# A nanobody against a bacterial Fido domain-containing protein

Target, a bacterial Fido domain-containing protein: MIFLRKYELLEIHKKMIDEFGGTHGLRDDAALESAIAAAENRAYYNDADISVCAATYAYHISQAHAFIDGNKRIAAAASEIFLEINDEILNAPNDAIYELFMSIAAGEKSRDEVEKIFSEWLS

Starting nanobody, numbered sequentially along its chain: EVQLVESGGGVVQPGGSLRLSCAASGFLLSRSNVYWYRQAAGIERELIASILAFVITKYADSVKGRFTISRDNSENTMYLQMNSLRAEDTGLYYCVKRRYYDDDGILTLGEPHWGQGTLVTVSS

This is the structural model for those sequences.
């Protein structure tokens, strides 16, 4: 299982702000590092599979609010890229992806609920 | 209308090089995850190279170090540079668009769009 590196997420975020607008900047470096580590820790200590790790990225990056702008964007991108670098294809409707990340940011989804959704999107 | 048109295939000797092109229309390559697949006769399609989230390149082990994916966003075209070609690289090469980022930067679901393929033959 191949995990995301912080420098990759920083570069992806920079490109997303360049392409889609917003303010560049990392507001909370420690929050970003903790969010990235969460997925790898679950794989290492709890034998979490690819779908659980993708959901972990989605949940924790969204909740971290580590960037000035684009936190939902980078959370969605991180989960999708993690899946694809591990040979999984995410199959989800466009409005469902948007609604999921809106609801995570609003505190309306538990991590377990996000895991269930990703498991369904990968099946 | 989304279209992908591959070109640059041909016959080449082992150890030779080819550069494949994929001209895209109806969407922006700069906002898309894009892929090269190949298919030899009687074998399933193999993902060999991709560009993900603008910046992440991934290669199959069978081509790593020999093939390079790239794109020119101003020409809406992507490329596959193939060096040190082997007989095993013979096959039909496709460019594929699977997903793209919308105007808000959110990844969208879409049916994969395949090009028609360009044939690469590596033989003595």
């Amino acid at each position: 299982m191949i995990f995301l590196r912080k420098y990759e997420l920083l570069e992806i975020h920079k490109k997303m702000i360049d392409e889609f607008g917003g303010t560049h900047g990392l507001r909370d470096d420690a929050a970003l590092e903790s969010a990235i580590a969460a997925a790898e820790n679950r794989a290492y200590y709890n034998d979490a599979d690819i779908s659980v790790c993708a959901a972990t990225y989605a949940y924790h990056i969204s909740q971290a609010h580590a960037f000035i702008d684009g936190n939902k964007r980078i959370a969605a991108a991180a989960s999708e890229i993690f899946l694809e670098i591990n040979d999984e294809i995410l199959n989800a409707p466009n409005d469902a992806i948007y609604e999921l990340f809106m609801s995570i940011a609003a505190g309306e989804k538990s991590r377990d609920e996000v895991e269930k959704i990703f498991s369904e999107w990968l099946s | 209308e989304v279209q992908l048109v591959e070109s640059g295939g041909g016959v080449v000797q082992p150890g030779g090089s080819l550069r494949l092109s994929c001209a895209a229309s109806g969407f922006l390559l700069s906002r898309s995850n894009v892929y090269w697949y190949r298919q030899a006769a009687g074998i399933e399609r193999e993902l060999i190279a991709s560009i993900l989230a603008f910046v992440i390149t991934k290669y199959a082990d069978s081509v790593k170090g020999r093939f390079t994916i790239s794109r020119d966003n101003s020409e809406n075209t992507m490329y596959l540079q193939m060096n040190s070609l082997r007989a095993e690289d013979t096959g039909l090469y496709y460019c594929v668009k699977r997903r793209y980022y919308d105007d808000d930067g959110i990844l969208t679901l879409g049916e994969p769009h395949w090009g028609q393929g360009t044939l690469v033959t590596v033989s003595s």

All structures and binding outcomes here were predicted computationally, and none was measured.

## The central acidic patch and CDR2

Relative to the starting design, the first incumbent, N33R+L52A+R99W made the nanobody a far poorer predicted binder. Originally, N33 hydrogen-bonded to target E80 and E84, L52 rested on target I81 and E84, and R99 bonded to the backbone of target L90. The mutant could not be placed reliably on the target, so no new contacts explained the loss.

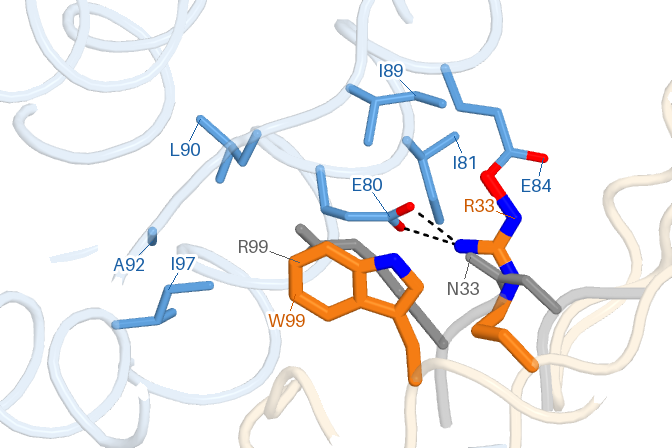
R99W and N33R near target E80, E84 and L90, with old side chains in gray, new ones in orange and target residues in blue. Here and below, any dashes link polar atoms that lie close in one sampled model; the text follows the consensus of the predictions, so the two can differ.

Introducing V55I+I56P+D104E lowered predicted affinity. Position 55 moved from target E11 and K15 to I12 and I81, while proline gave up the hold of I56 on target E8 and I12. E104 kept the backbone hydrogen bond to target R73, so the CDR2 changes seemed the likelier cause.

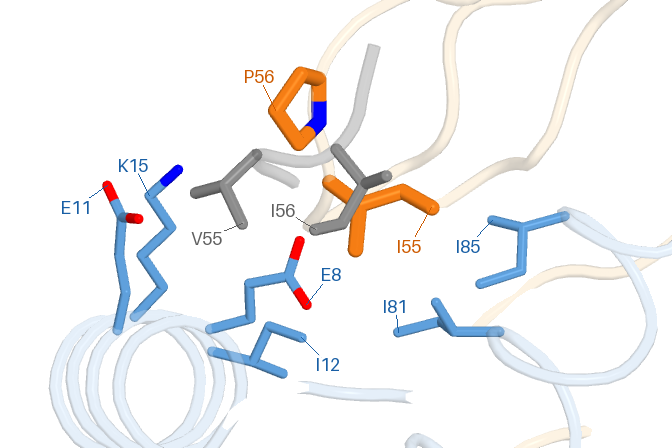
V55I and I56P beside target E8, E11, I12, K15 and I81.

In silico, the affinity of A53Y+T108K+L109D declined relative to the incumbent. Tyrosine reached beyond target I12 and I81 to A77 and E80, but N33 lost its bond to target E84. K108 only grazed target N94, where threonine had packed, and D109 lost the backbone bond to that residue.

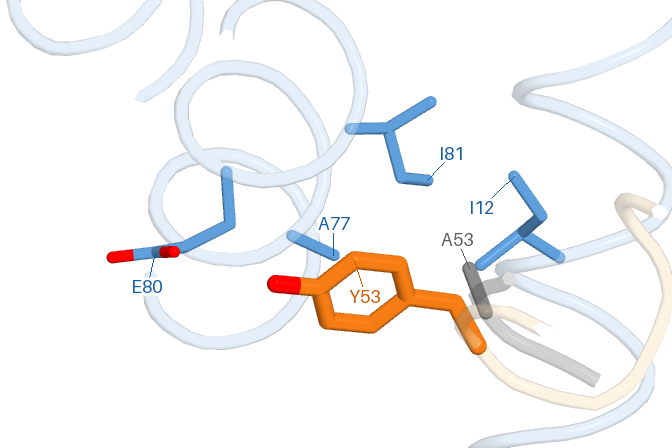
A53Y among target I12, A77, E80 and I81.

## CDR3 and the helices beneath it

Compared with the incumbent, A53G+I106F+L107P was a better predicted binder, and all three replacements were carried forward. I106 had touched target R73 and Y98, and phenylalanine added target K72, A76 and F101. An aromatic ring plausibly suited this mix of rings and long aliphatic stems. P107 added target A76 and I97 to its E80 contact, while G53 drew away from target I12 and I81. No replacement could be credited alone.

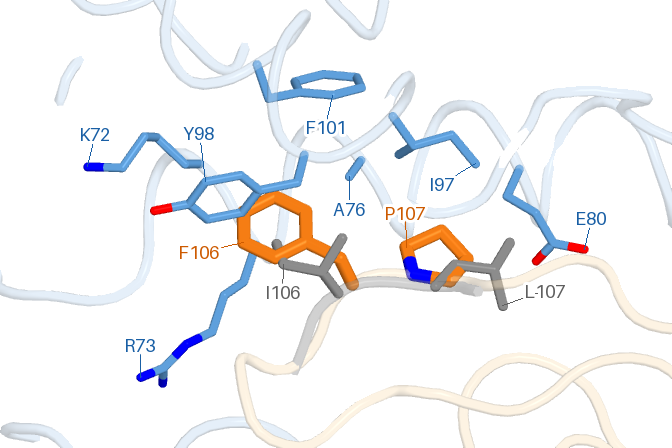
I106F and L107P with target K72, R73, A76, E80, I97, Y98 and F101.

Introducing R99P reduced the modelled affinity. Arginine had formed salt bridges with target E80 and E84 and a hydrogen bond to the target L90 backbone, whereas proline made no lasting contact. Y101 also left target M16. The cost belonged to this one replacement, though it could have reflected either the missing side chain or proline's constraint on the loop.

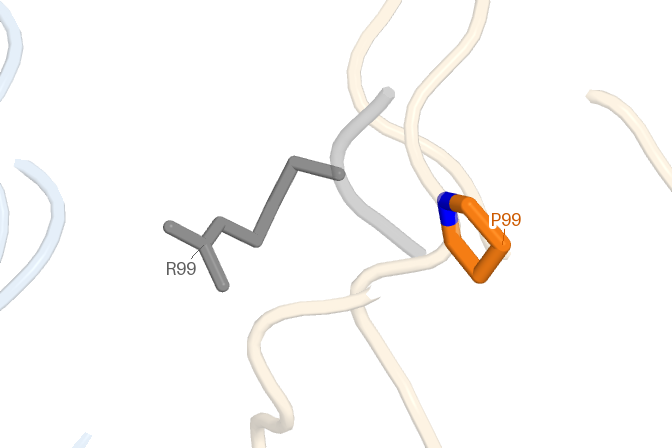
R99P, with the old binder laid onto the new pose.

The computed affinity of R31D+R99Y+L109H fell below the incumbent's. D31 turned a salt bridge with target E19 into a meeting of like charges, and Y99 lost arginine's bridges to target E80 and E84. H109 gained hydrogen bonds to target E80 and the L90 backbone, apparently too little to compensate.

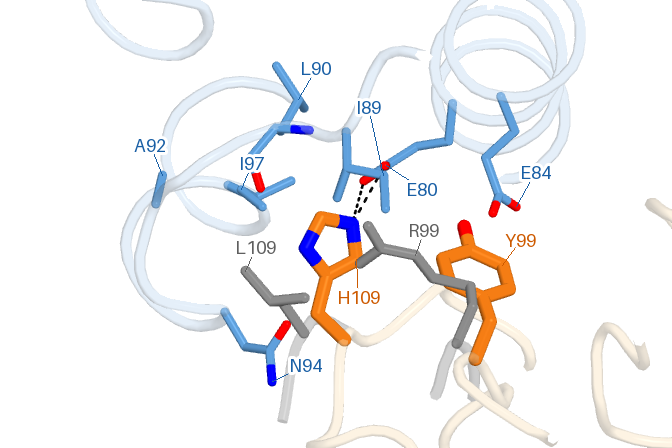
L109H and R99Y near target E80, E84, L90 and N94.

Relative to the incumbent, Y100F+P107L+L109T gave a better predicted binder, which took its place. Threonine kept the backbone bond to target N94 and added hydrogen bonds to that residue and the target A92 backbone, as a small hydroxyl-bearing side chain can. The restored L107 touched target E80, and position 100 had no stable contact before or after. The polar bonds offered a tempting explanation, but this mutant did not isolate them.

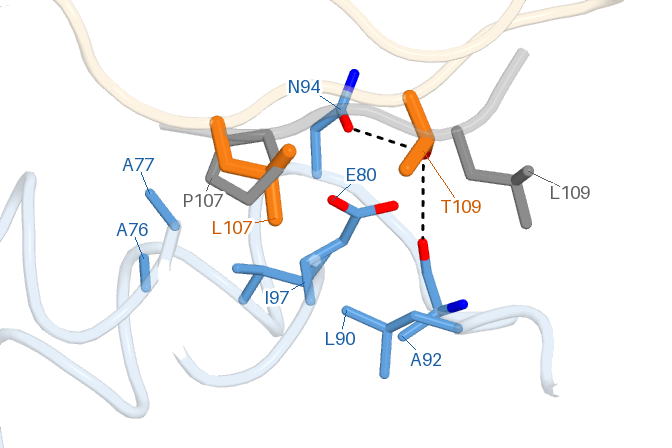
L109T and P107L beside target A76, E80, A92, N94 and I97.

Introducing Y101E+G105L+T109Y sharply lowered predicted affinity. Glutamate abandoned the nonpolar surface of target M16, F20 and A77 that Y101 had covered. L105 made a backbone bond with target R73 and Y109 reached target E80 and E84, but the whole pose shifted, and R99 lost its links to target E80 and L90.

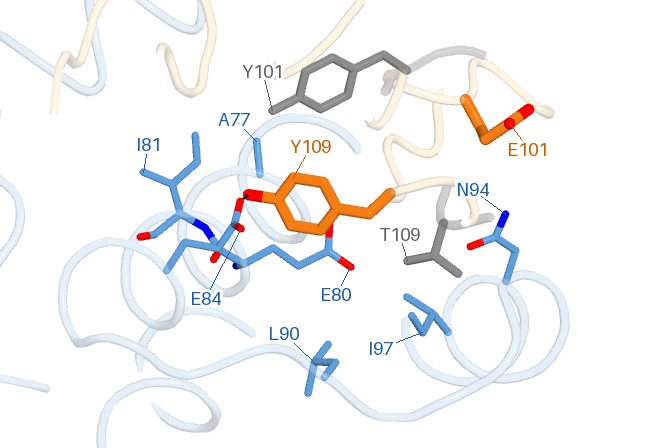
T109Y and Y101E with target A77, E80, E84 and N94.

## The helix facing CDR1 and CDR2

In silico, the affinity of F54G improved over the incumbent, and the replacement was kept. Phenylalanine had lain against target K15 and M16, while glycine merely brushed K15. Elsewhere, S30 gained a backbone bond to target K15, N33 bonded to target E84 and I56 reached target I81, although some contacts went, including the bridge from R99 to target E80. Removing the ring may have let the surrounding loops settle more favorably.

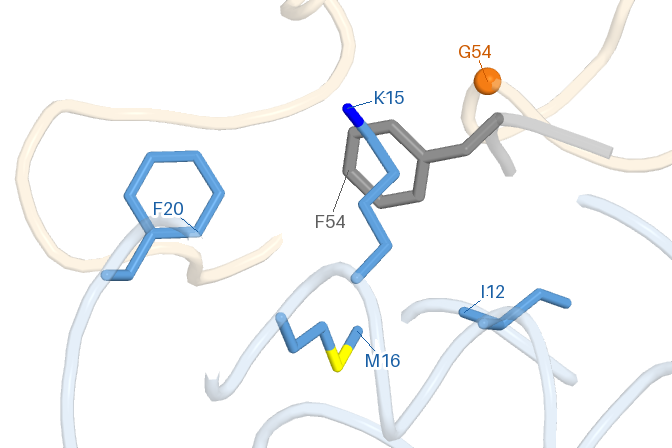
F54G near target I12, K15, M16 and F20.

Against this incumbent, R31L+G53L+R98V made a much poorer predicted binder. L31 lay along target K15, E19 and F20 but could not form arginine's salt bridge. L53 occupied target I12 and I81 while I56 lost both, suggesting competition for one surface. V98 gave up only a faint contact with target I89.

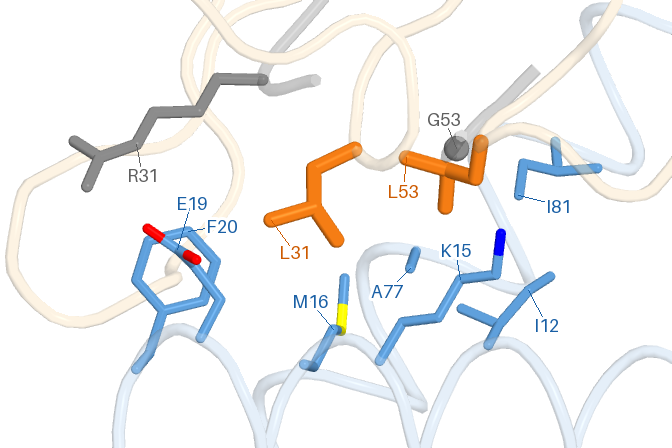
R31L and G53L with target I12, K15, E19, F20 and I81.

Introducing R31N+G54Y+Y101E greatly reduced the expected affinity. N31 held target E19 by a hydrogen bond instead of a salt bridge. Y54 returned bulk beside target I12 and K15, and S30 lost its backbone bond to the latter. E101 let go of target K15, M16 and F20, again suggesting that an acid was a poor substitute for this ring.

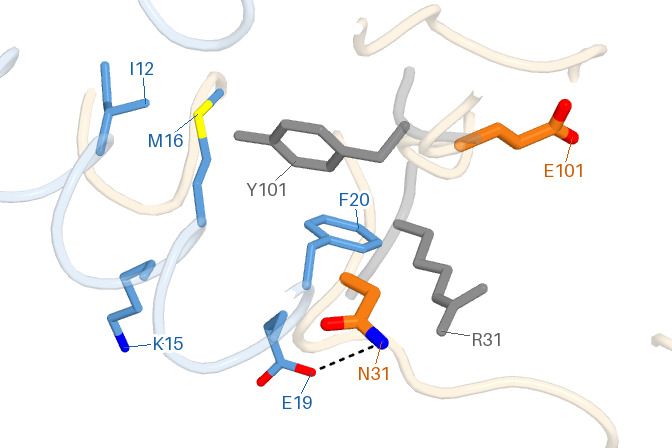
Y101E and R31N beside target K15, M16, E19 and F20.

## Polar and aromatic contacts along CDR3

The computed affinity of T109L was on par with the incumbent, which stayed. Leucine kept the backbone bond to target N94 and traded threonine's side-chain bond for packing against target E80, L90 and I97. In this background, then, the hydroxyl appeared dispensable.

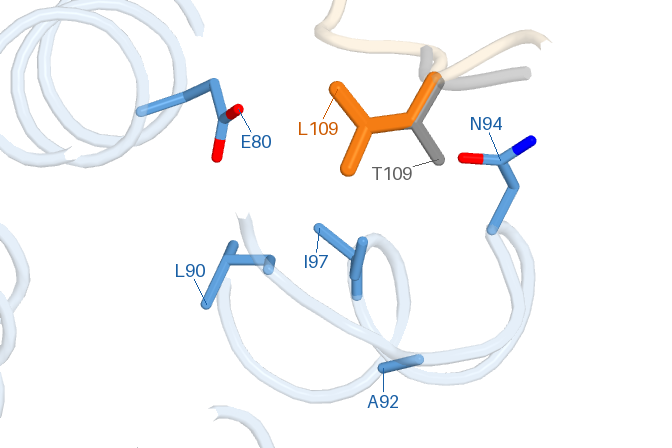
T109L among target E80, L90, A92, N94 and I97.

Relative to the incumbent, D104M gave an equivalent predicted binder and was not adopted. Aspartate had only skimmed target F20 and R73, and methionine bonded to R73 through its own backbone. Neither side chain seemed to contribute much.

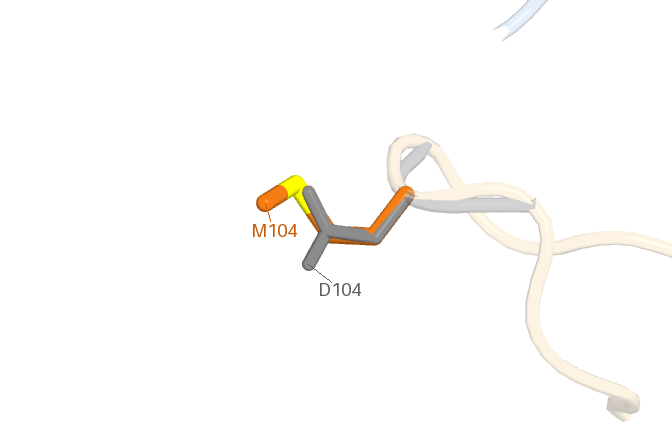
D104M in the binder's CDR3.

Introducing F100Y+F106I+T109L, all reversions to starting residues, lowered predicted affinity steeply. In the incumbent, F100 had come to rest on target A77, E80 and I81, but tyrosine made no stable contact. I106 retained only target Y98 from the broad patch under F106. Since T109L alone had been neutral, the loss probably came from one or both phenylalanines.

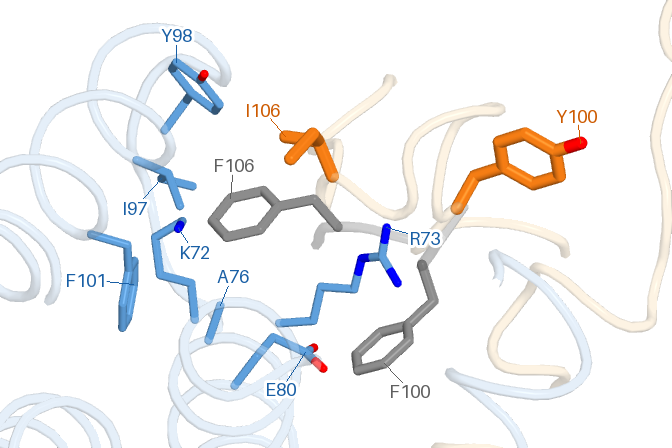
F106I and F100Y with target R73, A76, E80, I97, Y98 and F101.

In silico, the affinity of V55L+F100S+F106Y dropped far below the incumbent's. L55 added target K15, but S100 lost the ring's contacts, and Y106 held only target R73 and Y98. With isoleucine and tyrosine both covering less, the site around position 106 appeared to prefer a ring without a hydroxyl, though neither replacement was tested alone.

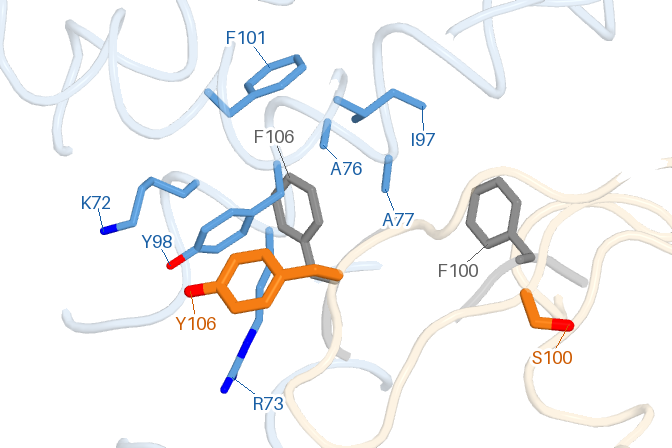
F106Y and F100S near target R73, A76, A77, I97, Y98 and F101.

## The rim and the surface around target I81

Compared with the incumbent, S30L+K58M+L107Y was a far weaker predicted binder. L30 lost serine's hydrogen bonds to target K15 and E19. M58 still touched target I85 but lacked lysine's bond to its backbone and the salt bridge to target D87. Y107 spread onto target A77 and I81 and bonded to E84, perhaps crowding I56 and F100, both of which lost contacts.

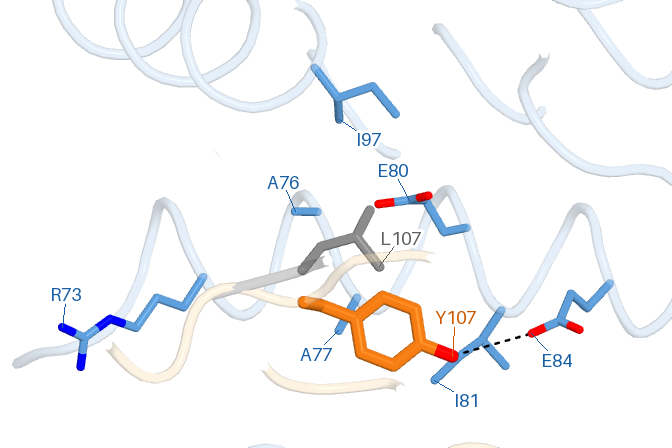
L107Y against target A76, A77, E80, I81 and E84.

Introducing S30D+L52I+R98N cut the modelled affinity severely. D30 kept the backbone bond to target K15 but set a negative charge beside target E19. I52 touched target I81 and E84 as leucine had, and N98 lost only a marginal contact. F100, although unchanged, came off target A77, E80 and I81. Repulsion and this lost packing could both have mattered, but the contacts did not reveal what displaced the ring.

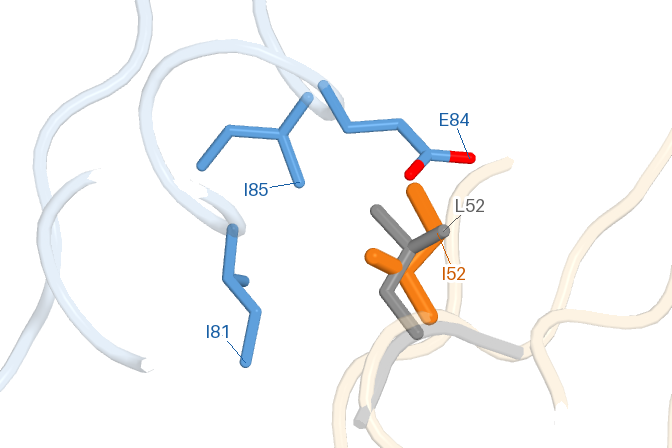
L52I beside target I81, E84 and I85.

## The whole interface

The best design overall was the one that emerged from the F54G mutant. It carried A53G+F54G+Y100F+I106F+L109T and was predicted to bind far better than the start, with a confidently modelled interface.

Final sequence: EVQLVESGGGVVQPGGSLRLSCAASGFLLSRSNVYWYRQAAGIERELIASILGGVITKYADSVKGRFTISRDNSENTMYLQMNSLRAEDTGLYYCVKRRFYDDDGFLTTGEPHWGQGTLVTVSS

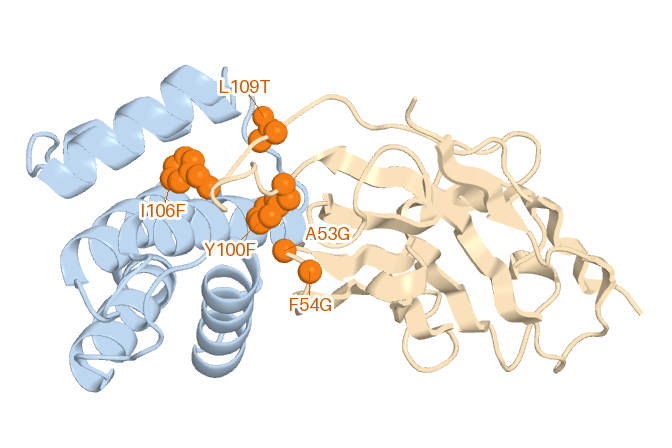
The final complex, with the target in pale blue, the binder in pale orange and side chains that differ from the start as orange spheres.

The predictions favored aromatic rings in CDR3: F100 on target A77, E80 and I81, Y101 on target K15, M16 and F20, and F106 in the patch around target R73, I97, Y98 and F101. In CDR2 they favored glycines at 53 and 54, with aliphatic L52, V55 and I56 covering the surface around target I12 and I81. Of the gains, only F54G was isolated.

Around this core, they favored complementary polar residues: S30 and R31 at target E19, N33 and Y35 at target E84, K58 at target D87, and arginine retained at 99. Position 109 accepted threonine or leucine with its backbone bonded to target N94, and 104 accepted aspartate or methionine.

They disfavored proline at 99 and, on the evidence of combined replacements, acids at 30, 31 or 101, bulk at 53, and giving up the phenylalanines at 100 and 106. A large ring at 54 was also better avoided, as the contacts it made seemed to come at its neighbors' expense.